A minibinder against a Fido domain-containing protein

The starting design is a helical minibinder of 94 residues, set against a bacterial Fido domain-containing protein. Its structures and the effects of all mutations are inferred by computer modelling, not measured.

Target sequence: MPPRIYPTVAETIEAHRLLMEEFGGLHGIRDKGLLESAVLRPQNGYYGNLIEEASALMESLANNHAFIDGNKRVSFVMTDAMLRANGYFLDVEPHEGHKLITEAMEKNRFRFPMIRDWIASIVKRLPA

Starting binder sequence: MEEEEDEVEEEFTNPRVLIRLSVALYRFFFELSDNGGLTPEEIEEAIEEFFEVLDERAEELVAEDGDELDEEEVEQFKKLIAAIRDEIIEYFSN

This is the structural model for those sequences.
Amino acid sequence: MPPRIYPTVAETIEAHRLLMEEFGGLHGIRDKGLLESAVLRPQNGYYGNLIEEASALMESLANNHAFIDGNKRVSFVMTDAMLRANGYFLDVEPHEGHKLITEAMEKNRFRFPMIRDWIASIVKRLPA
Amino acid sequence: MEEEEDEVEEEFTNPRVLIRLSVALYRFFFELSDNGGLTPEEIEEAIEEFFEVLDERAEELVAEDGDELDEEEVEQFKKLIAAIRDEIIEYFSN
């Protein structure tokens, strides 16, 4: 059983750069400390399984506002990438996922319990 | 129990490449949605074309700048993207 693979800060910054290039948006990190905190949160020893770790990553990247722009897209993509590195993925269309995140954040409901339940409902094992 | 650990170790797990794949998939589906009005056949064709490009560029994606090419890793990546393509096509068939 291989050890769990976690994203790095450098990888998250690269994903953000690619997303801003592809979708447009303002480049830049608003708060590097908040970015580091978000990226490291999954491996702080508090979470009991991969779904909870993925949920912590997604919540923090979406809500910490560590980037000037694109925080929602980065939160989805990095969570999906972390899951893929560990043998899973988010089985949801990205546009549908983005809409869900946007609507939940507008209502201040995109928080760990909702995110955990959502990820649990859409996570799937990568095909062999 | 014959091959449990060795099989797991041969899965494609390169995080750098998986991040690029995740970004590419994310963009593709947003572009696909923005072209509303496509028939199911056109959607499937677009999916097949996208994954043909990924397969053609697999060596570039796996062995980016200065890295030595690992043919086994490239083959494993190609198998992964073929499986993902099949899952996505199945999704749009329902």

The binder lays its first helix across a largely helical face of the target. At one end, binder L18 rests against target R84 and A85, and binder I19 sits among target E11, A15, M78 and A81. Binder R20 forms a salt bridge with target E14, and S22 a hydrogen bond with target D80. Farther along, binder V23 meets target L18 and L19, while Y26 reaches toward target F23, F76 and V77 and hydrogen bonds to R73 and H98. Binder R27 pairs with target E22, and F29, F30 and S33 cover the stretch from target E93 to H98. The third helix touches the target's C-terminal tail. Each mutant is compared with its parent, the most favorable design up to that point.

For L25F, the model expects binding to fall, though with some doubt. Binder L25 only grazes target R84 and P94, and with phenylalanine there the complex cannot be modelled reliably. The larger, rigid ring may fit poorly at this margin. The starting design remains the parent.

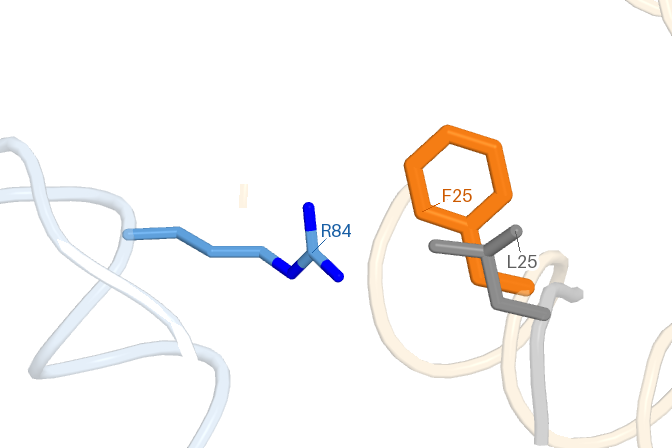
L25F beside target R84, with the old side chain in gray, the new one in orange and target residues in blue. Here and below, any dashes link polar atoms that lie close in one sampled model; the description keeps to bonds found in a majority of the models.

V8A/R16G/Y26L is predicted to make the binder hold the target less well, and is set aside. Binder V8, in a loop, has no regular contact, and R16 only brushes target E11, whereas Y26 is deep in the interface. The mutant finds no dependable placement. Leucine cannot make the tyrosine's hydrogen bonds and glycine may loosen the helix, but the effects cannot be separated.

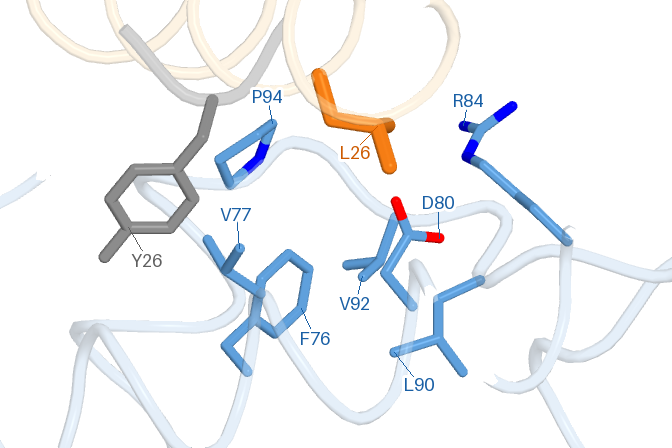
Y26L, with the mutant laid onto the earlier design's pose, near target F76, V77, D80, R84 and P94.

The modelled interaction between the target and the P15L mutant benefits greatly. Proline, near the start of the binder's first helix, hardly reaches target I5 and E11. Leucine settles against both and also meets P7, A81 and A85, although binder S22 loses its touch on A81. The gain probably comes from a longer nonpolar side chain filling a mostly hydrophobic recess. This mutant becomes the parent.

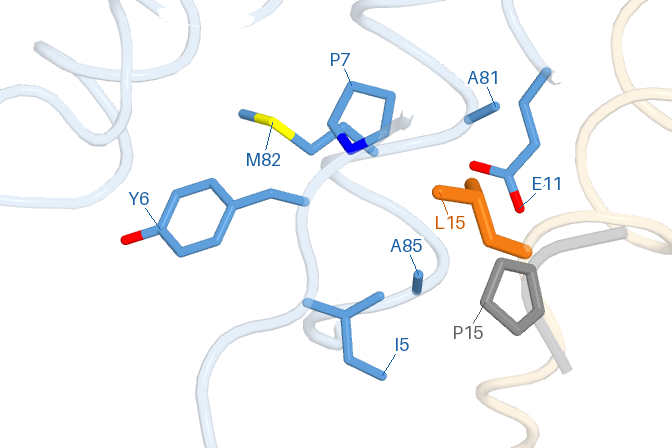
P15L among target I5, Y6, P7, E11, A81, M82 and A85.

Predicted binding deteriorates sharply after L15D/L25E/F30Y, and no convincing complex emerges. Aspartate brings a negative charge to the recess beside target E11, and glutamate adds another at the edge of the interface. Tyrosine adds a hydroxyl where binder F30 lies against target F23, P94, H95 and H98. Any of these could contribute, and none is kept.

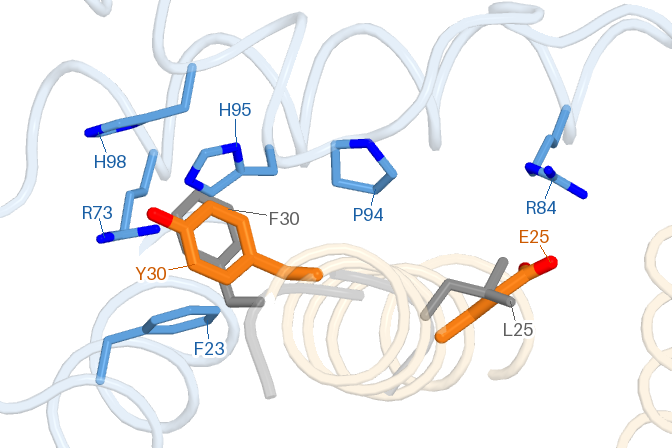
F30Y and L25E with target F23, R73, R84, P94, H95 and H98.

With S22W, the model expects a steep fall in binding. The parent's small serine hydrogen bonds to target D80, while the tryptophan mutant has no trustworthy docked position. The binder helix passes close to the target here, and probably leaves no room for an indole ring. Serine stays.

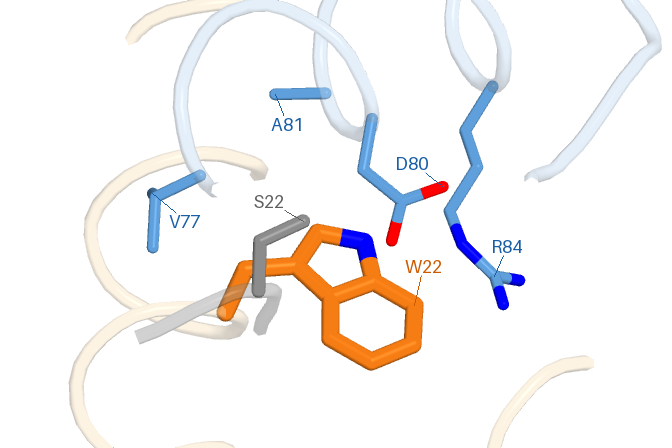
S22W beside target V77, D80, A81 and R84.

T13A makes the binder a poorer partner in the prediction. Binder T13, in the loop before the first helix, leans on target I5, and alanine keeps no lasting contact. Even this peripheral touch appears useful, perhaps because it extends the nonpolar patch around binder L15. Threonine is retained.

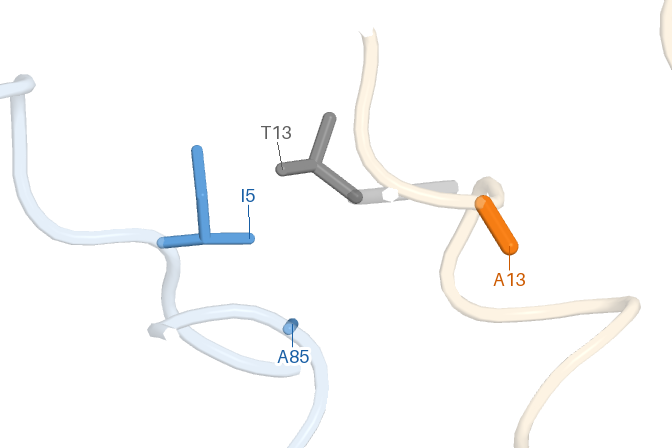
T13A near target I5 and A85.

The computed interaction with the L18I/F29N/F30T mutant suffers badly. In the parent, binder L18 covers target R84 and A85, F29 covers E93 and P94, and F30 lies between F23 and the histidines H95 and H98. The mutant cannot be placed with any assurance. Trading both rings for small polar groups plausibly removes too much buried surface, though the branching of isoleucine may also matter. The parent stands.

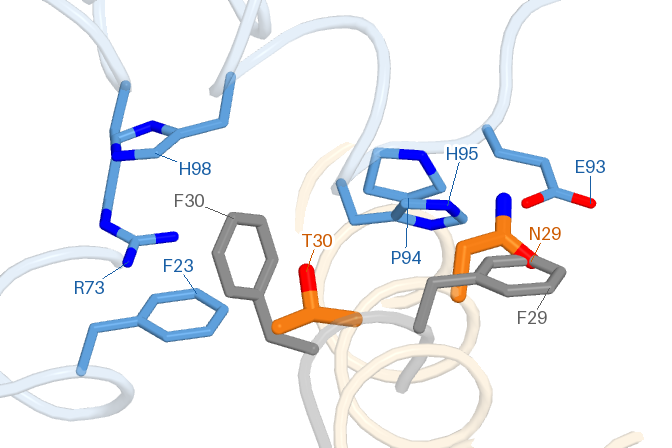
F30T and F29N with target F23, R73, E93, P94, H95 and H98.

Modelled binding declines after F29I. Isoleucine touches target E93 and P94 just as phenylalanine does. Elsewhere, binder S22 loses its hydrogen bond to target D80, while R20 gains a salt bridge to target E14 and S33 a hydrogen bond to E93. These changes give no clear explanation, but a flat ring may cover the proline better than a branched chain. F29 is kept.

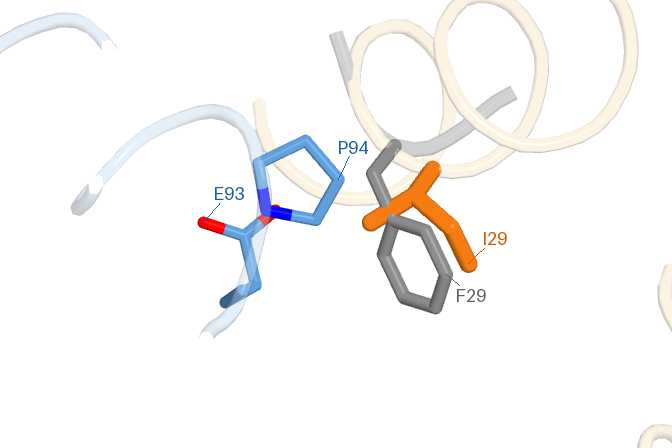
F29I against target E93 and P94.

For L15I/F30I/E87I, the model expects binding to hold about level. Binder I15 occupies much the same recess as leucine, giving up target I5 and reaching M82. Binder I30 keeps target F23 but loses P94, H95 and H98, while I87, on the third helix, retains target P127 and adds F89. Gains may offset losses, so none of these mutations is shown to be neutral alone. The parent is unchanged.

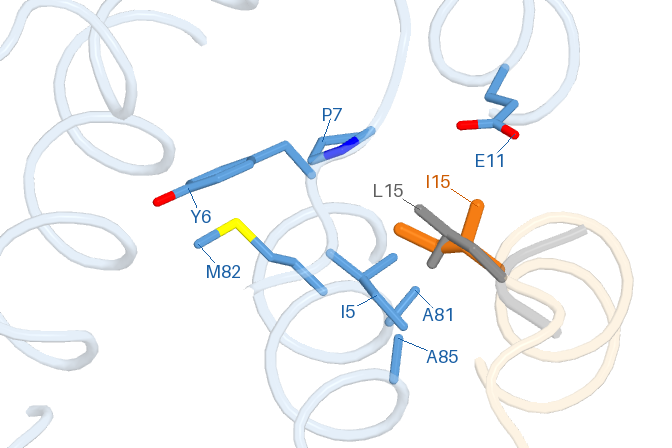
L15I among target I5, Y6, P7, E11, A81, M82 and A85.

L15K leaves the binder with a weaker predicted grip. Lysine still touches target I5, and forms a salt bridge with E11 and a hydrogen bond to the backbone of Y6. It gives up the leucine's contacts with P7, A81 and A85, however. Polar bonds that compete with water seem a poor exchange for filling the recess, and leucine stays.

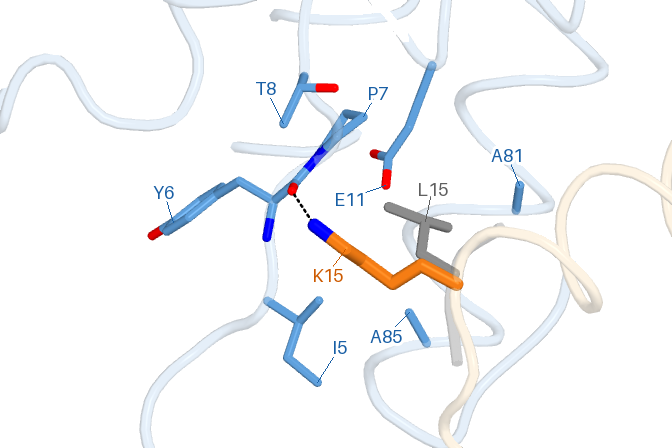
L15K with target I5, Y6, P7, T8, E11, A81 and A85.

The predicted interaction between the target and the Y26N mutant benefits. Asparagine keeps contact with target F23 and P94, but loses the tyrosine's contacts with R73, F76 and V77 and its hydrogen bonds to R73 and H98. Binder R27 also loses its salt bridge to target E22, and F30 its touch on H98, while V23 newly reaches target V77. So many losses do not account for a gain. Possibly the smaller residue lets the helix seat more comfortably, although the earlier mutant containing Y26L cautions against assuming that any smaller residue would do. Y26N is carried into the new parent.

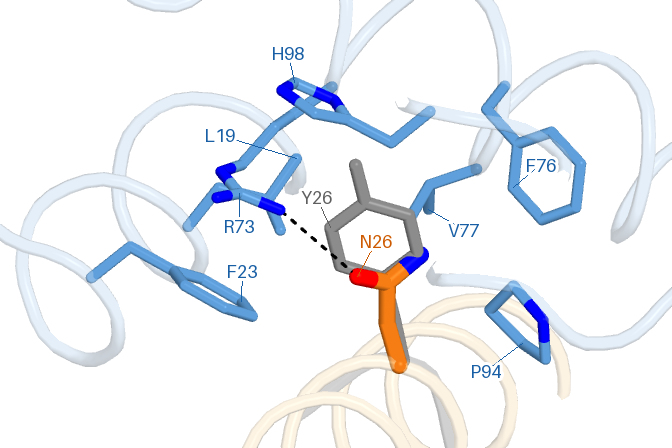
Y26N among target L19, F23, R73, F76, V77, P94 and H98.

Computed binding deteriorates markedly after R20S. In this parent, binder R20 only skims target E14 and L18, and serine still skims L18, while binder A83 gains a contact with target P127. So small a change in contacts leaves the drop unexplained. Arginine may offer a useful positive charge near E14, or support the helix better than serine. It is retained.

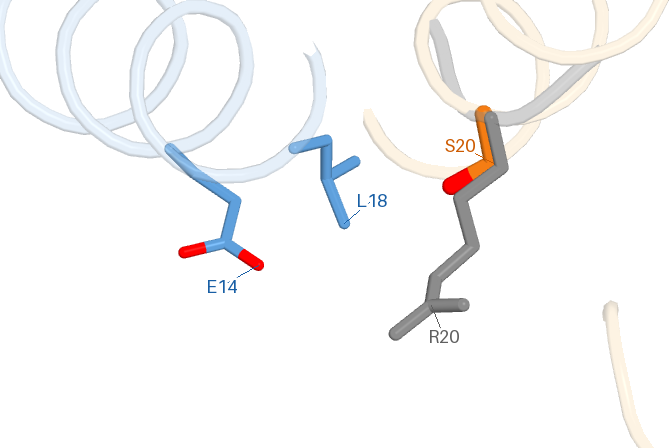
R20S near target E14 and L18.

For L18V/I19Y/S33H, the model expects binding to fall a long way. Binder V18 keeps target R84 and trades A85 for A81. Y19 keeps the isoleucine's partners, adds target L18 and hydrogen bonds to E14, and H33 adds a hydrogen bond to target E93. Meanwhile, binder S22 loses its bond to target D80 and V23 leaves V77. The bulkier residues may displace the middle of the helix, but no single mutation can be blamed, and all are dropped.

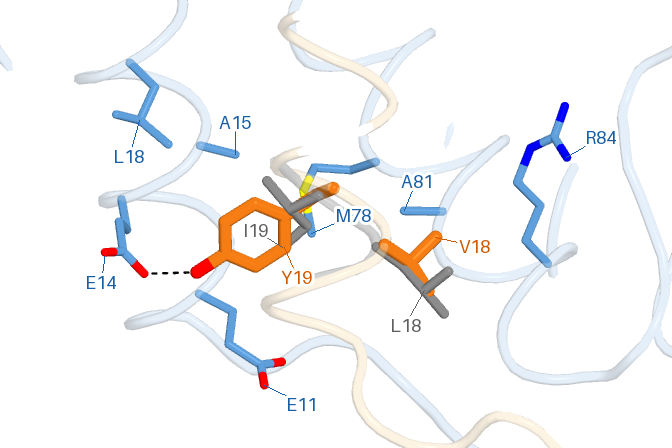
I19Y and L18V with target E11, E14, A15, L18, M78, A81 and R84.

L15H is predicted to make the binder much weaker. Leucine in this parent nestles against target P7, E11 and A81, whereas the histidine mutant yields no reliable complex. A rigid, polar ring seems ill suited to the recess, in keeping with the aliphatic preference suggested by the other mutants at this position. Leucine again stays.

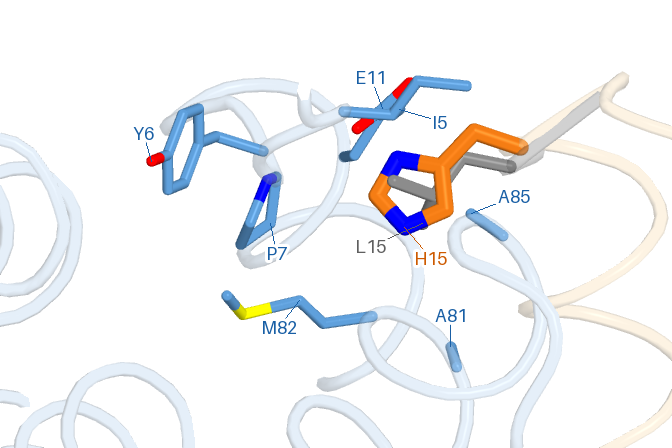
L15H among target I5, Y6, P7, E11, A81, M82 and A85.

The modelled interaction with the E9L mutant is essentially unaffected. Binder E9 lies in a loop, in fleeting contact with target A128, and leucine finds no regular partner. A hydrophobic side chain presumably adds little where it has nothing to rest against. The mutation is not adopted.

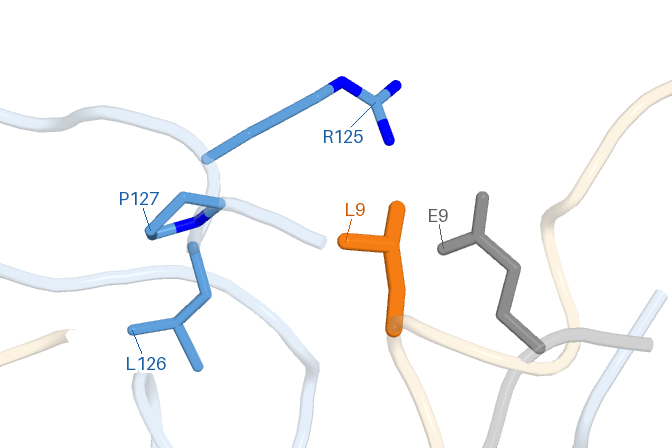
E9L, with the old binder laid onto the new pose, near target R125, L126 and P127.

Predicted binding improves after R27K/S33A/A83L. Binder K27, like the arginine, lies against target F23 and hydrogen bonds to the backbone of E22. A33 keeps the serine's contact with target H95, and L83 makes no sustained contact where alanine had grazed P127. The new contacts come from unchanged binder F30, which now reaches target R73 and H98. The mutations may help that ring settle or steady the helices, but their shares are unknown. All three are carried forward.

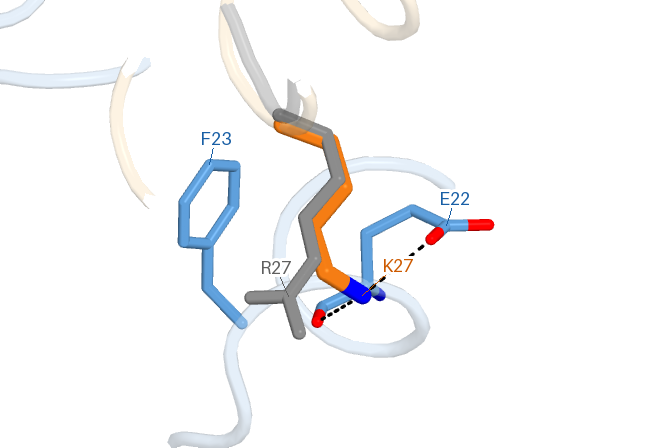
R27K beside target E22 and F23.

The best design overall thus carries P15L/Y26N/R27K/S33A/A83L. Its interface is modelled with confidence, and its predicted binding is far better than that of the starting design.

Final binder sequence: MEEEEDEVEEEFTNLRVLIRLSVALNKFFFELADNGGLTPEEIEEAIEEFFEVLDERAEELVAEDGDELDEEEVEQFKKLIALIRDEIIEYFSN

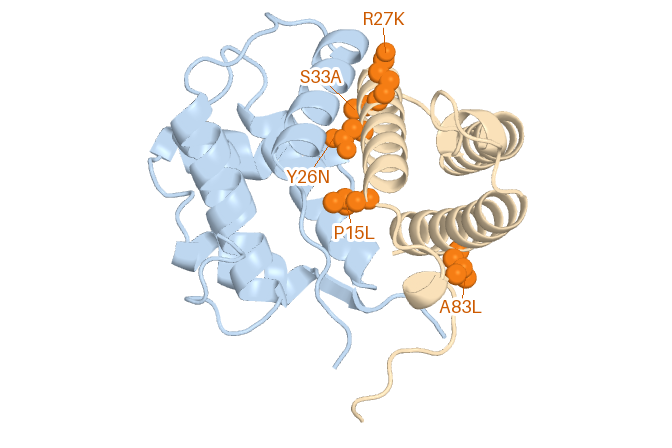
The whole final complex, with the target in pale blue, the binder in pale orange and side chains that differ from the start as orange spheres.

The predictions favor a binder that lays one helix along this face, with nonpolar anchors at both ends. At one end, position 15 wants an aliphatic side chain against target P7, E11 and A81, with leucine best supported and isoleucine tolerated in combination. T13 adds contact with target I5, while L18 and I19 cover the surface from target A15 and M78 to A85. Arginine is preferred to serine at position 20, despite its sparse contacts.

In the middle, the models favor a small serine at 22 bonded to target D80, with V23 against target L18, L19 and V77. Asparagine is preferred to tyrosine at 26, and lysine or arginine at 27 can reach the backbone of target E22. At the far end, the favored design keeps the rings of F29 over target E93 and P94 and F30 among target F23, R73, H95 and H98, with a small residue at 33. The predictions argue against charged or polar residues at 15, bulk at 22 and probably at 25, and giving up the ring at 29. They also warn that added hydrogen bonds and salt bridges need not mean stronger binding when they come at the expense of fit.